How does a binder grip a helical surface where hydrophobic side chains sit right beside charged ones? Covering the nonpolar parts also takes water away from nearby carboxylates and basic groups, which then need polar partners. That is the problem posed by this site on a putative pterin-4-alpha-carbinolamine dehydratase from Actinomycetes, and the binder here is a nanobody (VHH).

Target sequence: MAERITPEEFTQSDGVGDWTAEATSAHAVFATGSFAAGVELVNEIGILADDANHHPDVLLTYPTVTVTLSTHEVDGLSERDVDMARRISKAAKVLGITAGG

Starting nanobody: QVQLVESGGGLVQAGGSLRLSCAASGLTVSTANMAWFRRAPGKEREFVAAIRKDDDRAYYADSVKGRFTISRDHAKNTVSLQMNSLRPEDTAVYYCAANSRGLAAYVDQNDGSVYWGQGTRVTVSA

Computed backbone of the complex, before any changes:
Amino acid sequence: MAERITPEEFTQSDGVGDWTAEATSAHAVFATGSFAAGVELVNEIGILADDANHHPDVLLTYPTVTVTLSTHEVDGLSERDVDMARRISKAAKVLGITAGG
Amino acid sequence: QVQLVESGGGLVQAGGSLRLSCAASGLTVSTANMAWFRRAPGKEREFVAAIRKDDDRAYYADSVKGRFTISRDHAKNTVSLQMNSLRPEDTAVYYCAANSRGLAAYVDQNDGSVYWGQGTRVTVSA
């Protein structure tokens, strides 16, 4: 059962430092540096999203992967976005990919 | 039945080297994502290194990059961690892990698709 949180509540959560919260969404830009590294990150995000049954929007470009999270059921952000943001940032870190585009 | 057995731990002076080994049975190391994790006293298990299935692409935690090297030996069905320039903060129990899904499976250490070894203790004295 998801309940809406504010962008401030999102930002104050542990482990989301890579992410920028907006009124109804949060996003991160991962500096992948090559299309192949981006494909690798996108594949890992897919695993996380299906495991959590919570799916971000993902934009793959040559130098970056941009990930946008929101919870449509609440027209905004929820703790599910916080949890997914943490997991995606940890996966990027395992792959040696830093945030910042 | 999958089993992962670590060996090679011990006591070493700071600046020294150790080589850990993980012997696998019930799975083939070349077709699994193999990894090393470590747990220091009073801390949570943390990622150290991984080697991707089907190739030898390796990934490292920032704290060990340049000092540790993960590798696999297909003939012996083992994965190794060469640890150089050891520091007291490397003191931990080191665990071998395996999974066939992806590196994302290691993000949640309670993921049921990950096999874990029993661990080998490494102590680095000042």

All structures here are computed, and each effect reflects how a predicted interface is rated, so nothing has been measured. Numbering runs sequentially along each chain and follows no antibody scheme.

At the start, the binder's CDR2 surrounds target Glu40 with Arg52, Arg57 and Tyr59, while framework Phe47 rests on target Val94. In CDR3, Arg101 pairs with target Asp51, the backbone of Leu103 and Ala104 hydrogen-bonds to target Glu44, and Val107 and Asp108 meet target Arg87. I compare each design with the best one so far, which I call the working design. Changes always refer to the binder.

The binder with R101K and A104G is predicted to bind far less avidly than the starting design. Arg101 had a salt bridge to target Asp51, and Ala104 nestled against target Glu44, Ile47 and Leu48. The variant cannot be placed reliably, so its contacts are unknown. Lysine's shorter reach or glycine's missing methyl and extra flexibility could be responsible.

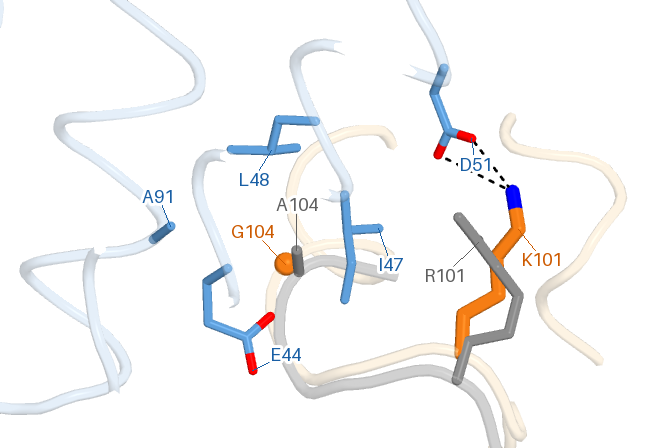
R101K and A104G near target Glu44, Ile47, Leu48 and Asp51, with old side chains in gray, new ones in orange and target residues in blue. Dashes in these pictures mark polar contacts in a single prediction; some don't hold up in repeat predictions, and the text doesn't count them.

The variant carrying L103N and V107L is expected to show much weaker binding than the working design. Leu103 lay against target Val94, and Val107 against target Arg87, Lys90 and Ala91. No dependable arrangement emerges afterwards. Asparagine may be too polar beside a valine, and leucine may fit differently, but the two effects cannot be separated here.

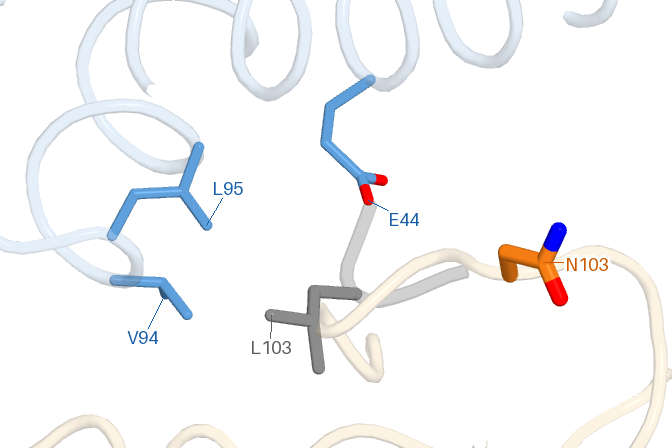
L103N laid onto the earlier design's pose, with target Glu44, Val94 and Leu95.

Taken together, A32Y and G112P appear to favor binding in the prediction. Neither position 32 in CDR1 nor position 112 in CDR3 keeps steady contact with the target before or after, so the contacts don't explain the gain. Proline might stiffen the loop, or tyrosine might support it. Both changes enter the working design.

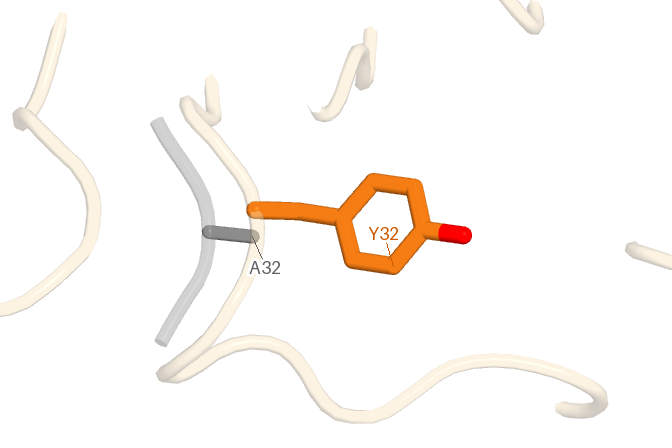
A32Y, with no target residue near enough to draw.

The way I see it, V107T with P112G is a loss for predicted binding. Thr107 still lies against target Lys90 and Ala91 and now hydrogen-bonds to Arg87, but neither it nor binder Asp108 retains close packing with that arginine. A hydroxyl may be a poor trade for a methyl here, though removing the proline could also account for the drop.

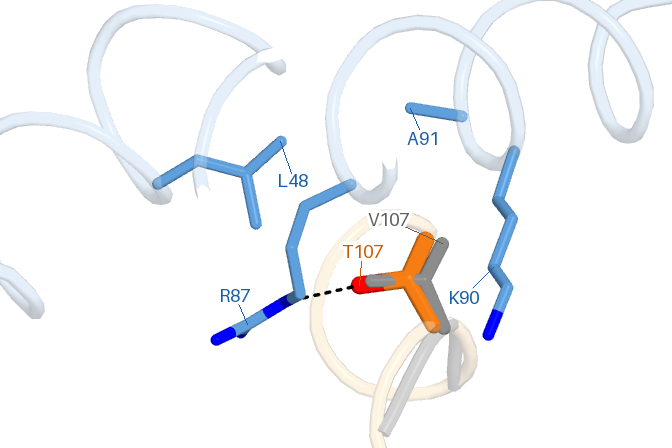
V107T among target Leu48, Arg87, Lys90 and Ala91.

Predicted affinity following Y59D and A104G turns out far lower. Tyr59 hydrogen-bonded to target Glu40 and leaned on both Glu40 and Leu95, whereas aspartate would bring a negative charge toward that glutamate. Glycine again removes the methyl facing target Ile47 and Leu48. With no trustworthy model of the new complex, either explanation remains possible.

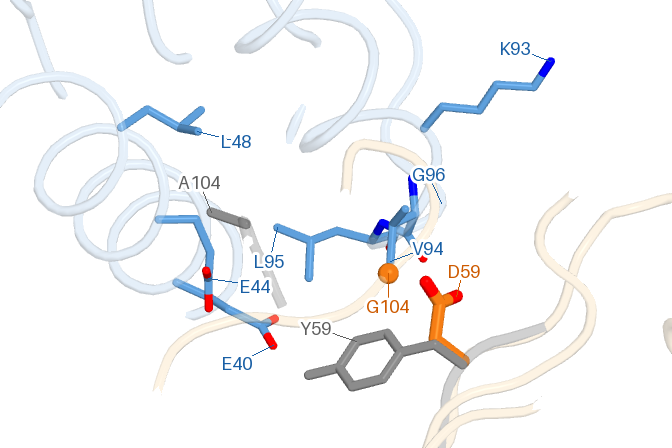
Y59D and A104G laid onto the earlier design's pose, with target Glu40, Glu44, Leu48 and Leu95.

With V107Y and D108E, the binder should, by the computation, hold the target much less avidly than the working design does. Val107 sat close to target Ala91, and Asp108 formed a salt bridge with target Arg87. The variant finds no convincing position. I suspect the aromatic ring crowds the helix, although the longer acid might also misalign the charge pair.

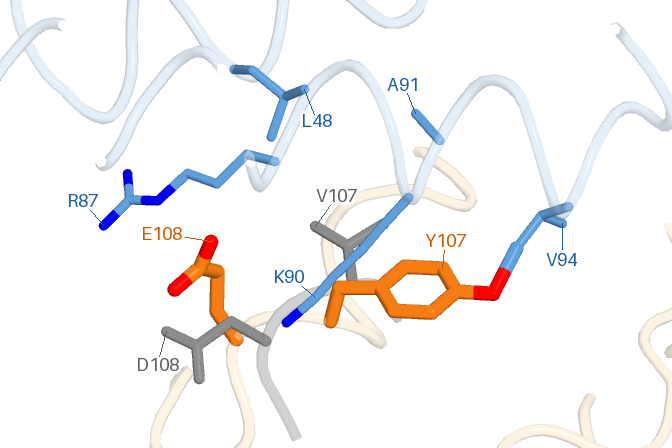
V107Y and D108E beside target Arg87, Lys90, Ala91 and Val94.

The Y59T and R101S variant is expected to bind far more weakly than the working design. Threonine probably cannot span target Glu40 and Leu95 as tyrosine did, and serine has no charge to offer target Asp51. Two separate anchors are altered at once, and the placement of the binder becomes uncertain.

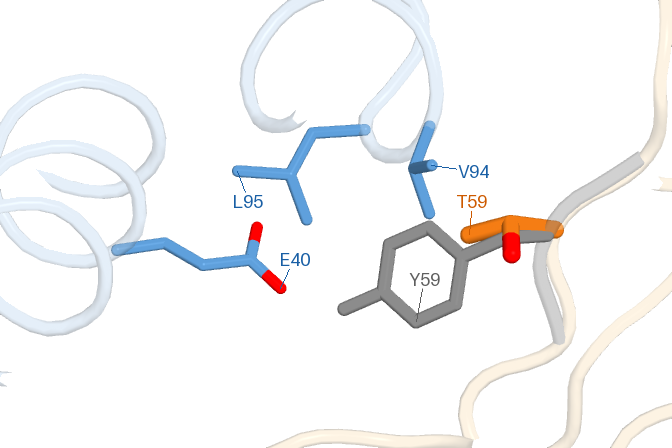
Y59T laid onto the earlier design's pose, with target Glu40, Val94 and Leu95.

Taken on its own, R57K appears to improve modelled binding. Arginine and lysine both form a salt bridge with target Glu40, so the contacts show no obvious cause. Perhaps the compact ammonium group fits more easily around a carboxylate already shared with binder Arg52 and Tyr59. Lys57 is carried forward.

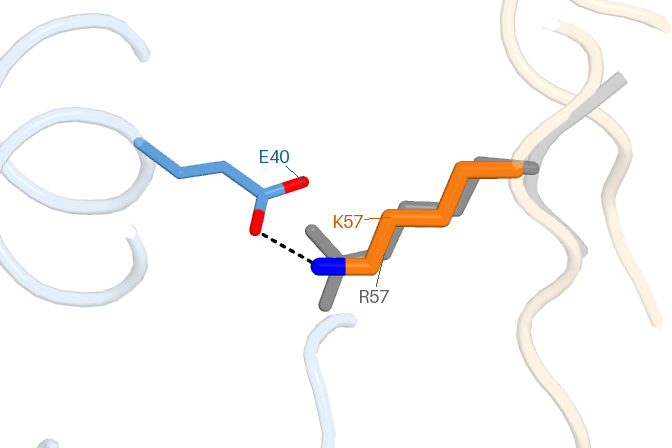
R57K next to target Glu40.

I read Y59Q with R101F as a large loss for predicted binding. Glutamine can hydrogen-bond but lacks the ring that covered target Glu40 and Leu95, and phenylalanine cannot replace arginine's salt bridge to target Asp51. Both are plausible costs, but the new complex is too uncertain to inspect.

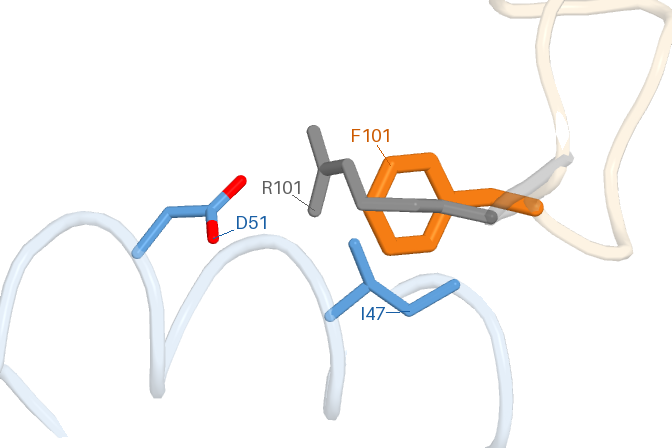
R101F laid onto the earlier design's pose, with target Ile47 and Asp51.

Computed affinity after M34V and N110G comes out about unchanged. Neither position, one in CDR1 and one in CDR3, engages the target consistently with its old or new residue, which fits a neutral result. The working design keeps Met34 and Asn110.

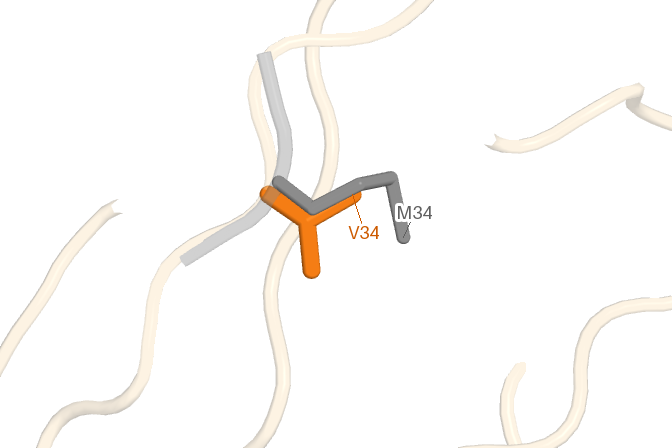
M34V, with no target residue within drawing range.

The binder with V107L and D108G is predicted to bind less avidly than the working design. Leu107 keeps contact with target Lys90 and Ala91 and trades Arg87 for Val94. Gly108 only grazes target Arg87, and the lost salt bridge is a likely cost. Since Leu107 is compatible with a defined complex here, L103N looks more suspect in the earlier pairing, though the backgrounds differ.

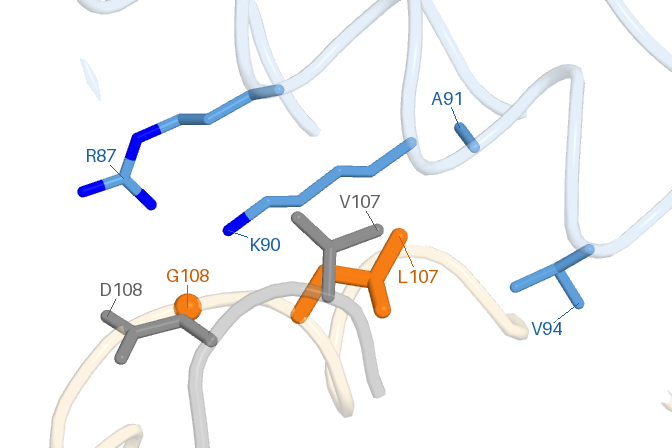
V107L and D108G facing target Arg87, Lys90, Ala91 and Val94.

The variant with A104R and V107M will, on this prediction, show much weaker binding than the working design. Ala104 sat tightly against the helix bearing target Glu44 and Leu48, and Val107 against the one bearing Lys90 and Ala91. No credible complex results. Both replacements are longer and may prevent the loop from approaching closely enough to make its backbone hydrogen bonds.

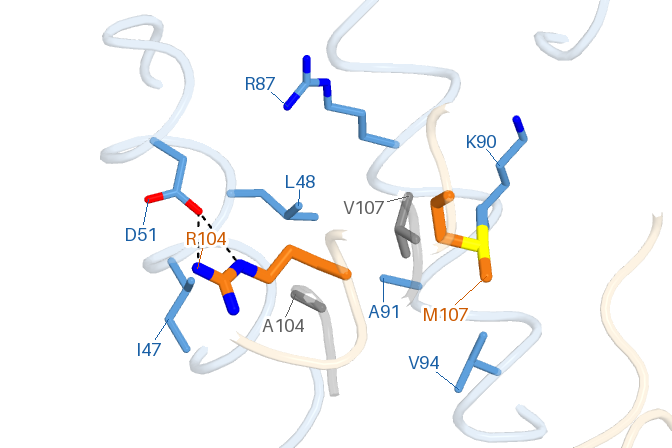
A104R and V107M with target Ile47, Leu48, Asp51, Arg87, Lys90 and Ala91.

As a pair, A105V and Y106F appear to favor computed binding. Neither original residue had a lasting target contact. Val105 now brushes target Ile47, while Phe106 still has none. Elsewhere, packing is lost between binder Leu103, Ala104 and Val107 and target Val94, Ile47 and Ala91, respectively. The contacts hardly explain a gain, and a subtle reshaping of CDR3 is only my guess. Both changes join the working design.

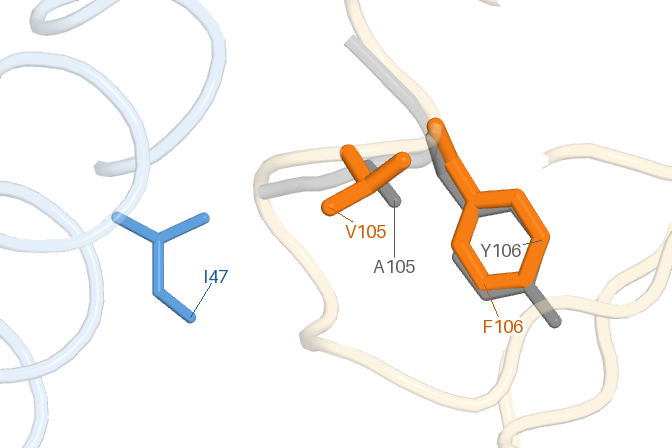
A105V and Y106F near target Ile47.

To my eye, Y59R is a loss for modelled binding. Arg59 still touches target Leu95, and it replaces tyrosine's hydrogen bond and packing at target Glu40 with a salt bridge. However, binder Lys57 loses its own bridge to Glu40. A third cation seems to compete for this single carboxylate, whereas neutral tyrosine could share it.

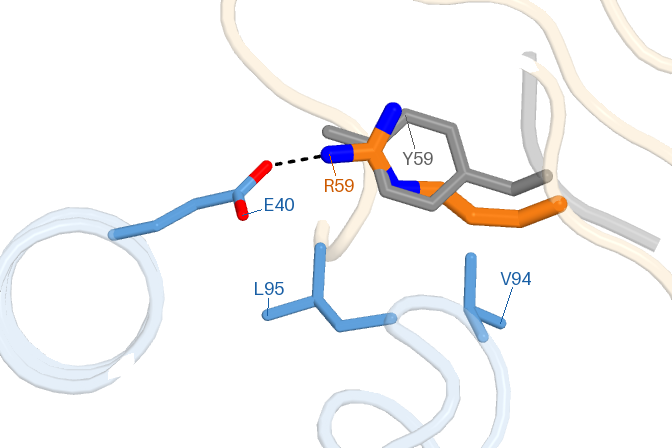
Y59R with target Glu40, Val94 and Leu95.

Expected affinity following K57R and V105A turns out lower. Arg57 keeps the salt bridge to target Glu40, and Ala105 gives up the light touch on target Ile47. This agrees with the earlier preference for lysine, but it cannot tell us whether Val105 helps independently.

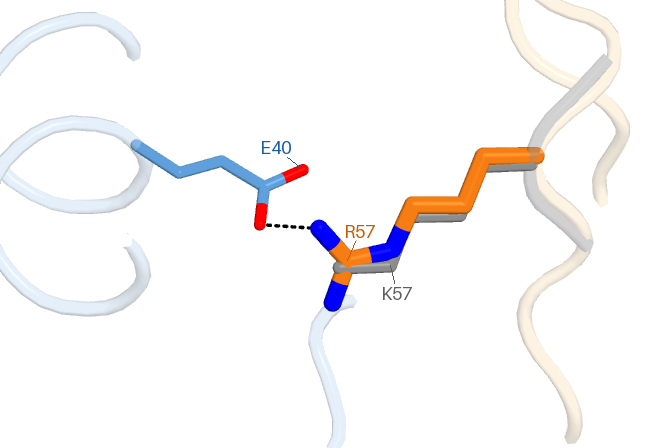
K57R beside target Glu40.

The binder with D54E and Q109E is predicted to bind about as avidly as the working design. Neither position holds a steady target contact before or after. Binder Val107 loses its packing against target Arg87 without an evident net cost, and neither change is kept.

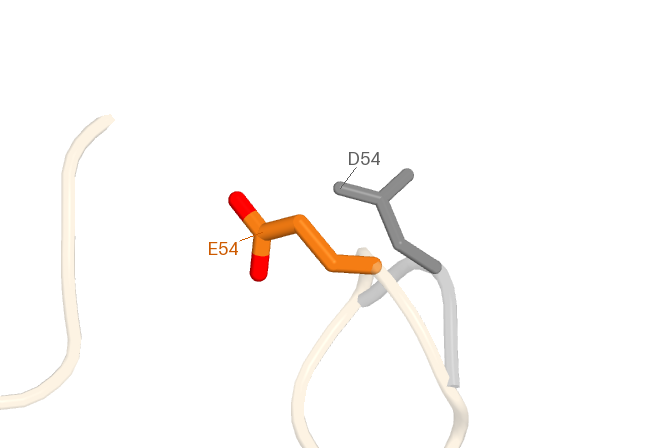
D54E, with no target residue close enough to appear.

The best design overall carries A32Y, R57K, A105V, Y106F and G112P. It is predicted to bind far better than the start, and its interface is modelled with confidence.

Final nanobody: QVQLVESGGGLVQAGGSLRLSCAASGLTVSTYNMAWFRRAPGKEREFVAAIRKDDDKAYYADSVKGRFTISRDHAKNTVSLQMNSLRPEDTAVYYCAANSRGLAVFVDQNDPSVYWGQGTRVTVSA

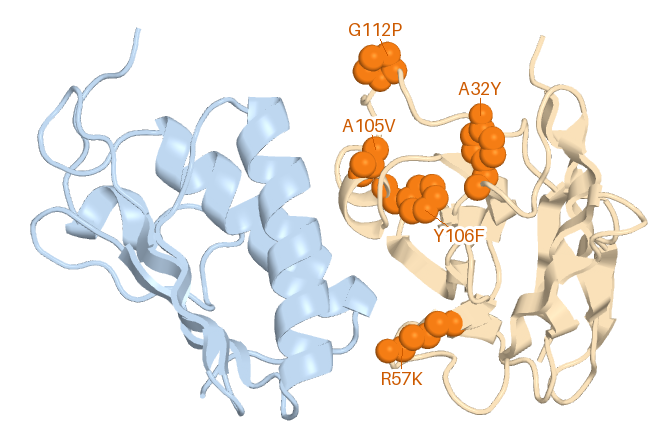
The whole final complex, with the target in pale blue, the binder in pale orange and side chains that differ from the start as orange spheres.

For this target, the predictions favor surrounding its Glu40 with binder Arg52, Lys57 and Tyr59. Single changes support lysine over arginine at 57 and tyrosine over arginine at 59. They also favor keeping binder Arg101 opposite target Asp51 and binder Asp108 opposite target Arg87, although that evidence comes from paired changes. Between these charge pairs, the preferred loop has nonpolar Leu103, small Ala104 and compact Val107, with the backbone at 103 and 104 bonded to target Glu44. Binder Phe47 covers target Val94 and binder Asp111 remains near the like-charged target Asp51, but neither has been varied.

The predictions argue against bulky residues at binder positions 104 and 107, glycine at 104, removing the ring at 59, stripping the charge from 101 or 108, and crowding another cation onto target Glu40. The computed gains come from one conservative swap within a salt bridge and from loop positions with little or no target contact, so that is where I would look for more.